The target is hydrogenase maturation factor HypA from Chloroflexota.

Target sequence: MHELAITRNILDIALNEAEKHGAKRITAIHLKVGALTSVVPECVEFYLEVLAKGTIAEGVRLETTIVPLTAHCHKCDLTFPVEDNCFLCPRCGGAASVVSGRELYIESLEVE

Starting minibinder sequence: GAKRTIPIFYMFLEGLIVFPNGEIYPPPKAKLLKNEVIEEDEDRRVLLIEIEYESGRRERIRLRLRKVEIDGEEYLKPESVQILN

Predicted starting complex, target first:
């Protein structure tokens, strides 16, 4: 997924939601970025600056938080953080499945 | 305009778009085969999602959403994602 396309979607959603709520300006976008995504927040911020010109989001701040990569071992019923791309359960050594870190989401907007 | 914060909880997951009301849209060139509520209580909704990609590959996802109330409005905040394949 290309950062330009992702940023366009983020901005379109932000503008539509702001308009629904009668906002006159979007001052910040709060974004949660999964550690396993290929999304670089600095790239999103750059494209957002370009795309937002002439909209109510012009000058918007991008506030990002990294969602950590975690996995769940069904055998041990254990959820653990994945370190160094090791998806093996620390208790039994079995393979675990990812339960966080692949998502990207817009948490909220700050508006005026 | 008064300053305020709007919770919107739009999620992008493997190209899926998950809306705050729980609606799911598949990525371009993919089909949404299943979007079922498999568990639900006062605090949580769990969806079973199945996607078929253009290649024919299928992916099953258990998506846990937490119910959050802000200013009398209910939103579905992403809590966890589990790939079941």
């Amino acid at each position: 997924m290309h950062e330009l396309a992702i940023t366009r979607n983020i901005l379109d959603i932000a503008l539509n939601e702001a308009e629904k709520h009668g906002a006159k300006r979007i001052t910040a976008i709060h974004l949660k970025v999964g550690a396993l995504t290929s999304v670089v927040p600095e790239c999103v911020e750059f494209y957002l600056e370009v795309l937002a010109k002439g909209t109510i989001a012009e000058g918007v701040r991008l506030e990002t938080t990294i969602v950590p990569l975690t996995a769940h071992c069904h055998k041990c019923d254990l959820t653990f953080p994945v370190e160094d791309n090791c998806f093996l359960c620390p208790r039994c050594g079995g393979a675990a499945s990812v339960v966080s870190g692949r998502e990207l989401y817009i948490e909220s907007l700050e508006v005026e | 305009g008064a300053k305020r914060t709007i919770p919107i909880f739009y999620m992008f997951l493997e190209g899926l778009i998950v809306f705050p009301n729980g609606e799911i849209y598949p990525p371009p060139k993919a089909k949404l085969l299943k979007n079922e509520v498999i568990e639900e209580d006062e605090d949580r909704r769990v969806l079973l999602i199945e996607i078929e990609y253009e290649s024919g590959r299928r992916e099953r996802i258990r998506l846990r959403l937490r119910k959050v109330e802000i200013d009398g409005e209910e939103y579905l905040k992403p809590e966890s994602v589990q790939i079941l394949n």

All structures and effects here come from comparing computer predictions, not from measurements.

## Design 1

Q: Does the binder gain or lose affinity with Lys3Thr/Met11Ile/Phe12Tyr?

A: It loses predicted affinity. The mutations remove a loop charge and reshape two side chains on strand 2. Neither version docks convincingly, so contacts cannot explain the loss. The starting sequence remains the template, the best design so far.

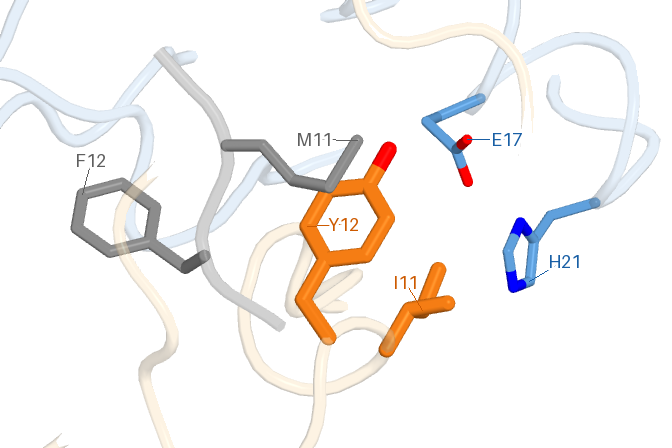
Phe12Tyr and Met11Ile near target Glu17 and His21, with the old binder overlaid on the new pose (old side chains gray, new orange, target blue). Dashes in these pictures mark polar contacts in a single prediction; the description keeps to bonds found in a majority of the models.

## Design 2

Q: Does Phe9Asn/Tyr10Phe/Glu14Trp reduce the binder's hold?

A: Yes, the predicted hold weakens. Strand 2 gives up a ring and a hydroxyl, while a loop acid becomes a bulky aromatic. The binder's placement is still uncertain, and so is the cause.

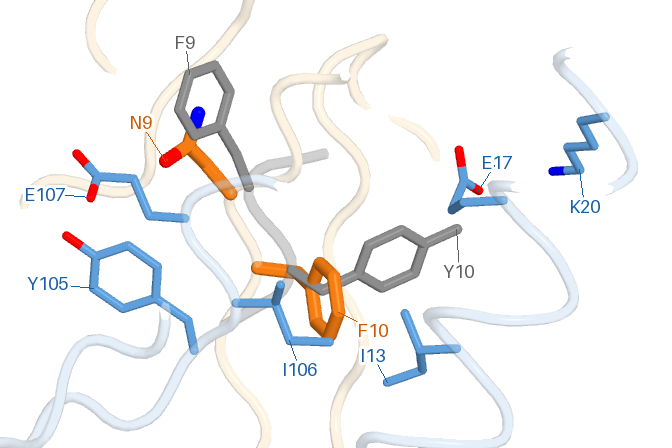
Tyr10Phe and Phe9Asn with target Ile13, Glu17, Tyr105 and Glu107.

## Design 3

Q: How should Ile8Ser/Glu14Pro/Arg44Tyr bind relative to the template?

A: Likely worse. One loop position turns polar, another stiffens, and strand 6 loses a charge, again without a reliable complex to interpret.

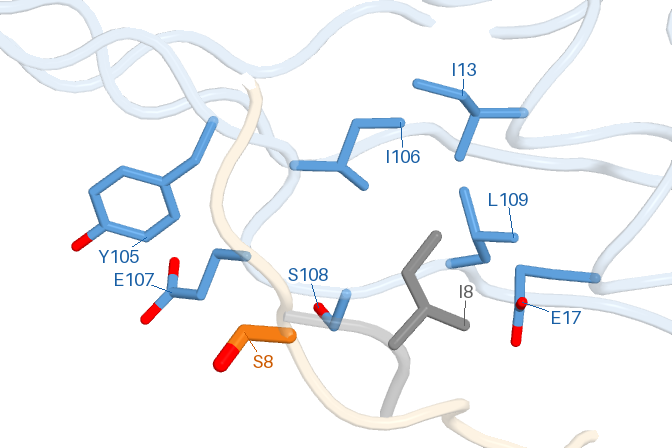
Ile8Ser with target Glu17, Ile106 and Leu109.

## Design 4

Q: Does Thr5Ile/Ile17Val/Asp71Asn raise or lower affinity?

A: It lowers computed affinity. Strand 1 becomes greasier, a strand 3 side chain shrinks and a loop acid is neutralized. No dependable binding mode emerges to explain why.

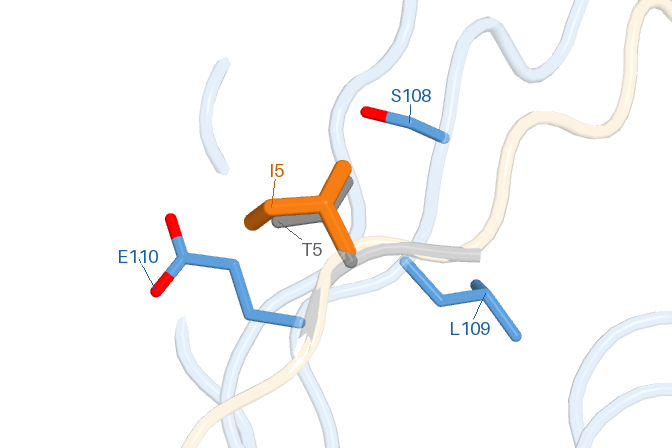
Thr5Ile with target Ser108, Leu109 and Glu110.

## Design 5

Q: Does Thr5Asn/Leu16Ala loosen the hold on HypA?

A: No, the predicted hold becomes far firmer, and this is the new template. The binder now has a credible placement, pairing its backbone with a target strand. Asn5, on binder strand 1, hydrogen-bonds to target Ser108. Ala16, on strand 3, has no consistent target contact, so any benefit from trimming it is presumably indirect. This pair alone cannot tell us which mutation matters.

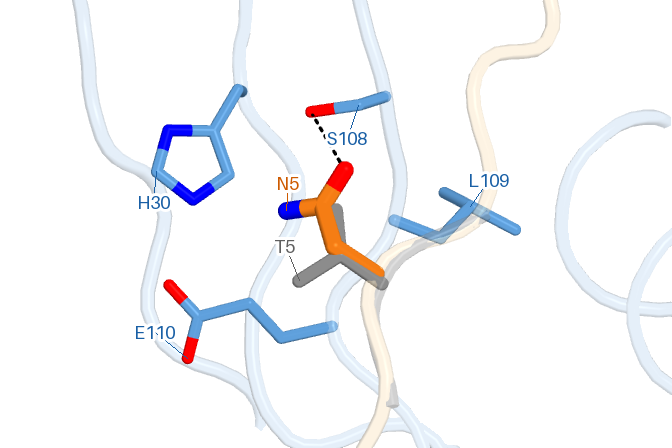
Thr5Asn with target His30, Ser108, Leu109 and Glu110.

## Design 6

Q: What is expected of Ile6Val/Ile8Pro/Val81Ile against the new template?

A: Binding is likely much impaired, and the docking becomes uncertain. In the template, binder Ile6, Ile8 and Val81 make backbone hydrogen bonds to target Leu109, Glu107 and Val99, respectively. Proline lacks a backbone NH and may disrupt this pairing, though the other mutations could contribute.

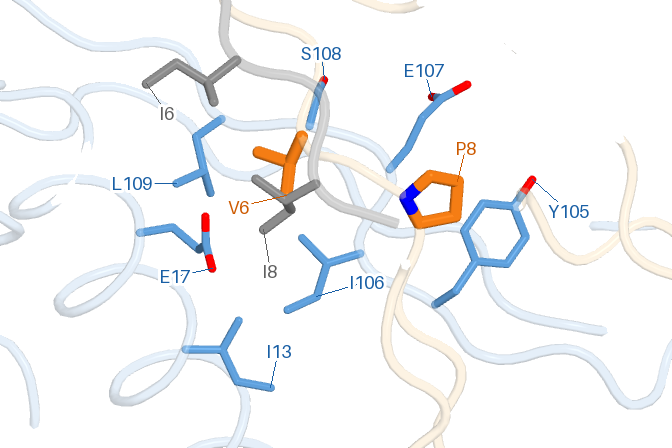
Ile6Val and Ile8Pro overlaid on the template's pose, near target Ile106, Glu107 and Leu109.

## Design 7

Q: Is affinity gained or lost with Arg4Ile/Ile6Gln/Phe9Asn?

A: Much predicted affinity is lost, along with any clear placement. The template's Arg4 and Ile6 both rest against target His21 and Val111, and its Phe9 against target Glu107. Replacing two hydrophobic side chains with amides may undermine that packing.

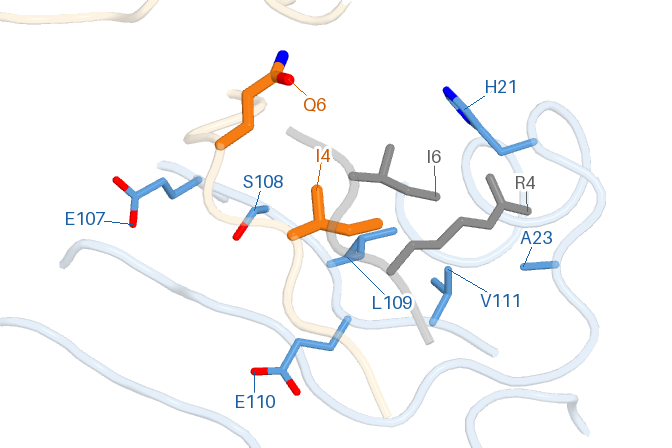
Arg4Ile and Ile6Gln overlaid on the template's pose, near target His21, Leu109 and Val111.

## Design 8

Q: Does Pro7Thr/Met11Ile/Val81Leu weaken the binder's grip?

A: Yes, the modelled grip is far weaker. Beforehand, binder Pro7 only grazes HypA, Met11 lies against target Glu103 and Tyr105, and Val81 meets target Arg102. Two swaps look conservative, but with no trustworthy new complex the culprit is unclear.

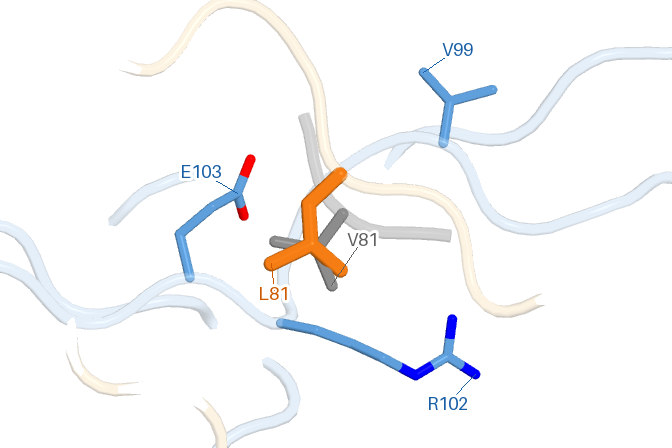
Val81Leu with target Val99, Arg102 and Glu103.

## Design 9

Q: How is Arg4Tyr/Met11Asp expected to compare with the template?

A: Likely far worse, with no settled binding mode. Aspartate puts a negative charge where binder Met11 touched target Glu103 and Tyr105, so repulsion is plausible. The effect of replacing binder Arg4 cannot be separated out.

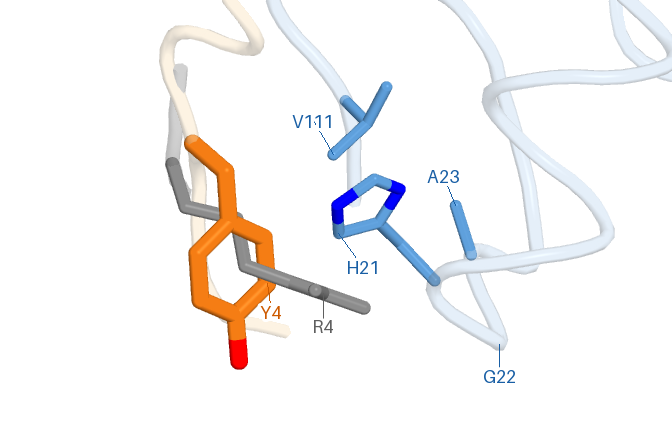
Arg4Tyr with target His21, Gly22, Ala23 and Val111.

## Design 10

Q: Does the Ala2Glu/Ile8Ala/Glu23Gln variant gain or lose affinity?

A: It gains a great deal of predicted affinity and becomes the template. In the binder's loop, Ile8 touched target Glu17, Ile106 and Leu109. Alanine keeps only the Ile106 packing and the backbone hydrogen bond to target Glu107. A smaller side chain may let the strands settle together, though it cannot take sole credit. Binder position 2 still only skims the target, and position 23 makes no lasting contact.

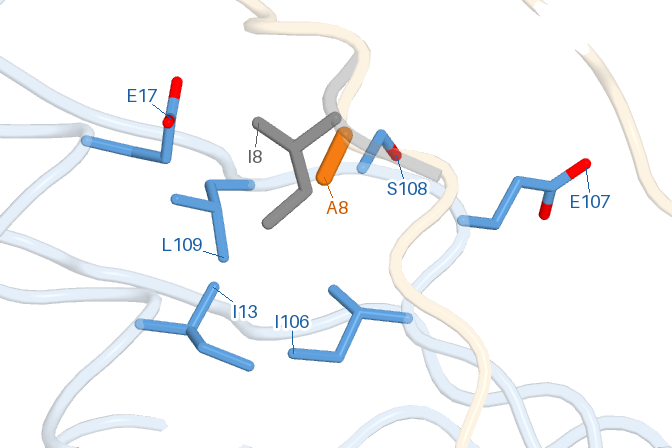
Ile8Ala with target Glu17, Ile106, Glu107 and Leu109.

## Design 11

Q: Does Asn5Thr/Val37Ile/Glu59Arg reduce the hold?

A: No, the computed hold is firmer, and all three mutations carry forward. Binder position 5 returns to threonine, trading its hydrogen bond with target Ser108 for glancing contacts. Positions 37 and 59 do not steadily touch HypA, so contacts leave the gain unexplained. Asn5 appears dispensable, hinting that Leu16Ala mattered in design 5.

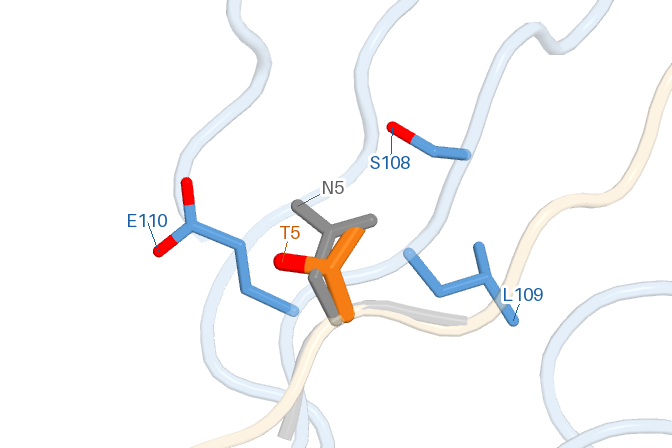
Asn5Thr with target Ser108, Leu109 and Glu110.

## Design 12

Q: What is the binding forecast for Tyr10Leu/Phe12Leu/Lys77Arg?

A: Likely impaired relative to the template. Both leucines preserve strand 2's backbone pairing, but position 10 loses its hydrogen bond to target Glu17 and position 12 its packing with target Ile106. Binder Arg4 and Ile17 also lose packing with target His21 and Asn9, respectively, while position 77 stays peripheral. The aromatic rings probably fill the space between the target's helix and strand better.

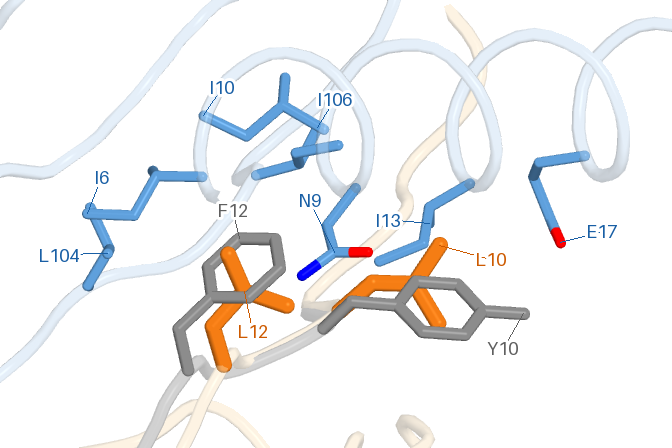
Phe12Leu and Tyr10Leu with target Asn9, Ile13, Glu17 and Ile106.

## Design 13

Q: Does affinity rise or fall with Arg4Tyr/Phe9Asp?

A: Predicted affinity falls sharply. Binder Tyr4 keeps arginine's hydrogen bonds but no longer leans on target His21. Binder Asp9 keeps its backbone bond but loses the ring's contacts with target Tyr105 and Glu107, and that glutamate may repel it.

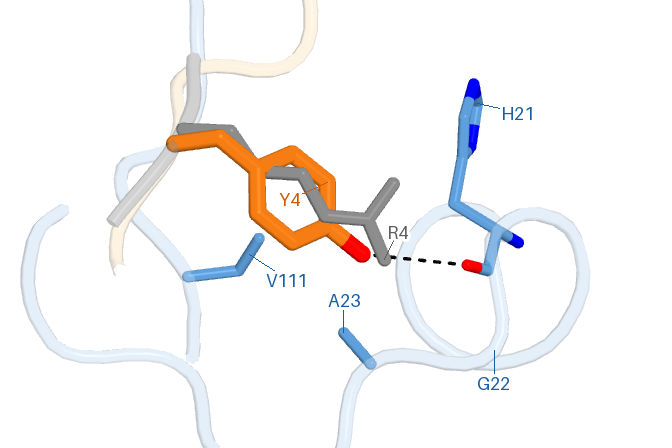
Arg4Tyr beside target His21 and Val111.

## Design 14

Q: Does Lys3Arg/Arg4Ala/Lys77Phe loosen the grip?

A: Yes, the predicted grip is much looser. Binder position 3 now only brushes target Glu112. Ala4 retains the backbone bond to target Val111 but loses arginine's packing and its hydrogen bond to target His21. Binder Phe77 gains contact with target Tyr105 as Phe9 loses it. Even with binder Tyr10 newly packed against target Ile106, the losses seem to dominate.

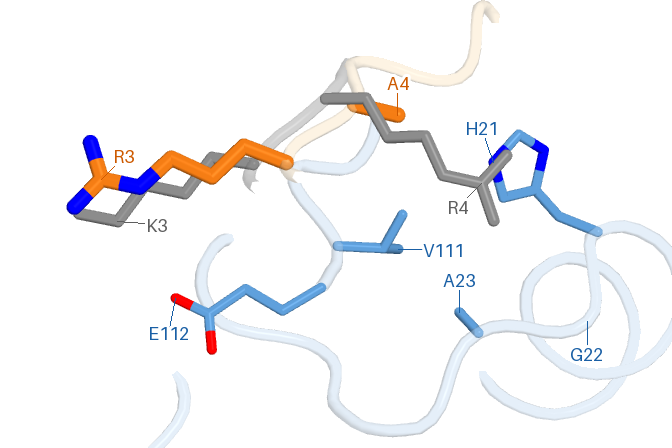
Arg4Ala and Lys3Arg with target His21, Val111 and Glu112.

## Design 15

Q: How should Ile6Gly/Ile17Tyr/Val81Glu fare against the template?

A: Likely far worse, and the binder no longer docks reliably. Glycine removes the side chain that met target His21 and Val111, tyrosine may crowd target Asn9 and Ile13, and glutamate replaces a hydrophobic contact with target Arg102. Any could be responsible.

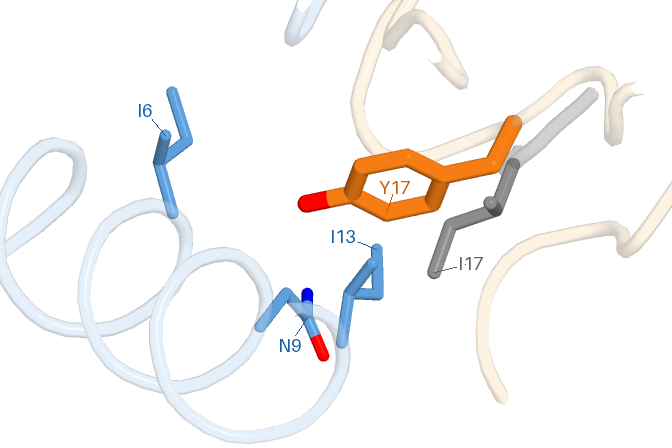
Ile17Tyr overlaid on the template's pose, near target Ile6, Asn9 and Ile13.

## Design 16

Q: Does Lys3Pro/Pro7Phe/Pro78Tyr add or cost affinity?

A: It costs modelled affinity, despite several new contacts. Binder Phe7 reaches target Ser108, Tyr78 adds target Glu103, and Thr5 hydrogen-bonds to target Glu110. Meanwhile, binder Pro3, Ala8 and Ser80 lose packing with target Glu112, Ile106 and Val99, respectively. The bulkier rings may shift an interface that already fits.

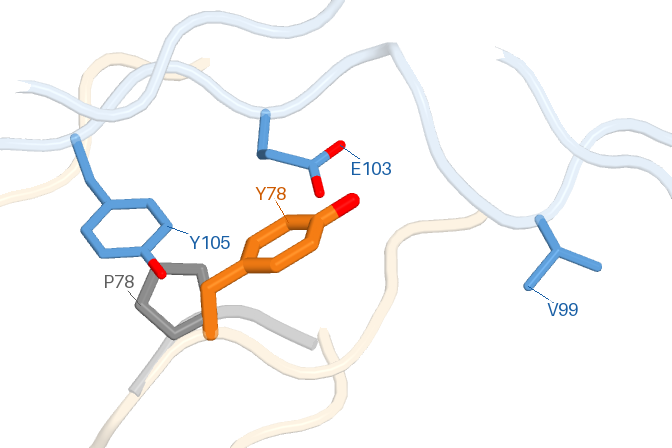
Pro78Tyr with target Val99, Glu103 and Tyr105.

## Design 17

Q: Does Arg4Tyr/Ile6Lys/Ser80Thr reduce the hold?

A: No, the predicted hold is about the same, and the template stays. Binder Tyr4 loses its contacts with target His21, while Lys6 still touches His21 but not target Val111. Both keep their backbone pairing. On strand 8, Thr80 adds a hydrogen bond to the backbone of target Val99, which may offset those losses.

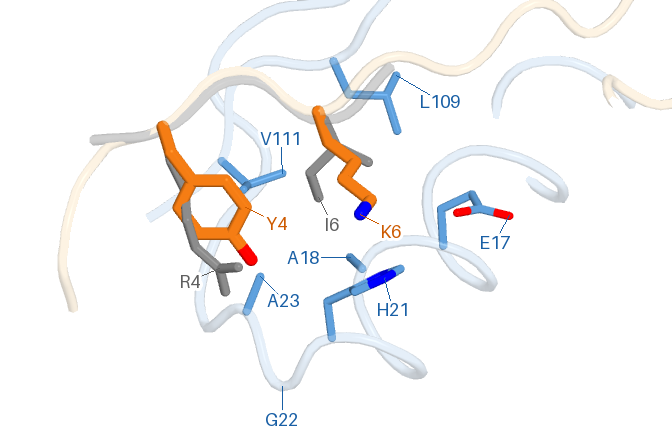
Arg4Tyr and Ile6Lys with target His21, Leu109 and Val111.

## Design 18

Q: What binding outcome is expected for Phe9Tyr/Gln82Leu?

A: Likely comparable to the template, which is kept. Binder Tyr9 lies against target Tyr105 and Glu107 just as phenylalanine does, suggesting that the ring is what counts. Leu82 gives up only a faint contact with target Arg102.

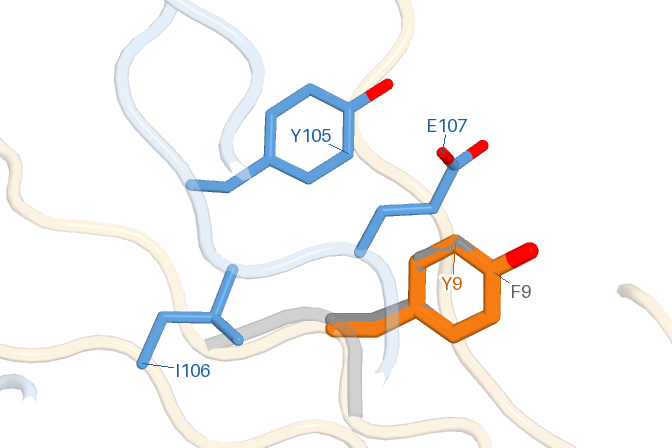
Phe9Tyr with target Tyr105, Ile106 and Glu107.

## Design 19

Q: Does the Ile6Tyr/Ala8Leu/Phe9Ser variant gain or lose affinity?

A: It loses predicted affinity by a wide margin. Binder Tyr6 keeps isoleucine's contacts, and Leu8 regains those Ile8 once made with target Glu17 and Leu109. Ser9 loses both the ring's packing and the backbone bond to target Ile106, and binder Arg4 loses its side-chain contacts. Added bulk and the missing ring may together unseat this stretch.

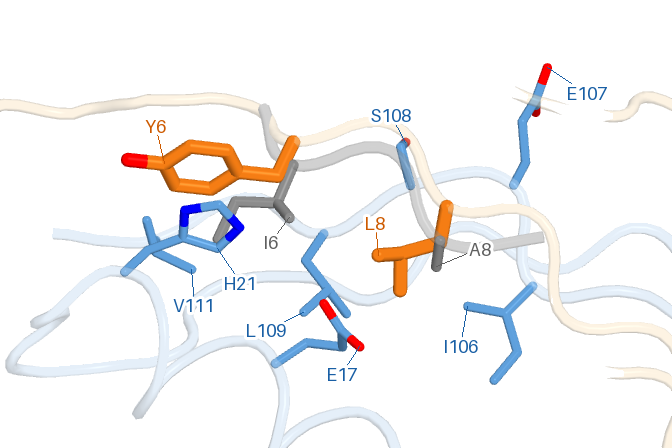
Ile6Tyr and Ala8Leu with target Glu17, His21, Ile106 and Leu109.

## What HypA wants from a binder

Design 11 is the best overall, with a confidently modelled interface and far better predicted binding than the start. Its net mutations are Ala2Glu/Ile8Ala/Leu16Ala/Glu23Gln/Val37Ile/Glu59Arg.

Final sequence: GEKRTIPAFYMFLEGAIVFPNGQIYPPPKAKLLKNEIIEEDEDRRVLLIEIEYESGRRRRIRLRLRKVEIDGEEYLKPESVQILN

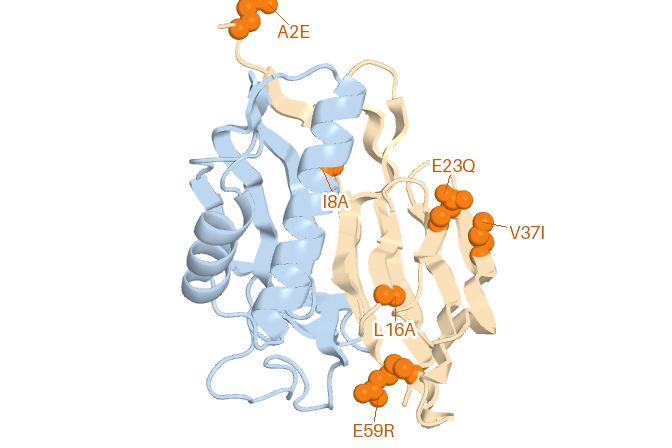
The final complex, with HypA pale blue, the binder pale orange and side chains that differ from the start as orange spheres.

The predictions favor a binder that extends the target's sheet. Binder positions 4, 6, 8 and 12 make backbone hydrogen bonds with target Val111, Leu109, Glu107 and Leu104, respectively, and positions 9 and 10 pair with target Ile106.

Aromatic side chains are favored at the center. Binder position 9 takes phenylalanine or tyrosine against target Tyr105 and Glu107. Binder Tyr10 covers target Ile13 and hydrogen-bonds to Glu17, while binder Phe12 bridges the target's helix and strand. Next to them, the best designs have a small alanine at position 8, and another at 16, away from direct contact.

At one edge, binder Arg4 and Ile6 cover target His21 and Val111, although tyrosine and lysine are tolerated there alongside Ser80Thr. Elsewhere, modestly sized binder side chains complete the fit: Met11 and Pro78 on target Tyr105, Ile17 on target Asn9 and Ile13, serine or threonine at 80 on target Val99, and Val81 and Ile83 on target Arg102.

The predictions argue against small polar or acidic residues at binder position 9, leucines at 10 and 12, proline or bulk at 8, stripping the side chain from 4 or 6, and the replacements tried for Met11 and Val81. Because every design combines mutations, these preferences are inferences, but they favor preserving the backbone pairing and aromatic packing over simply adding contacts.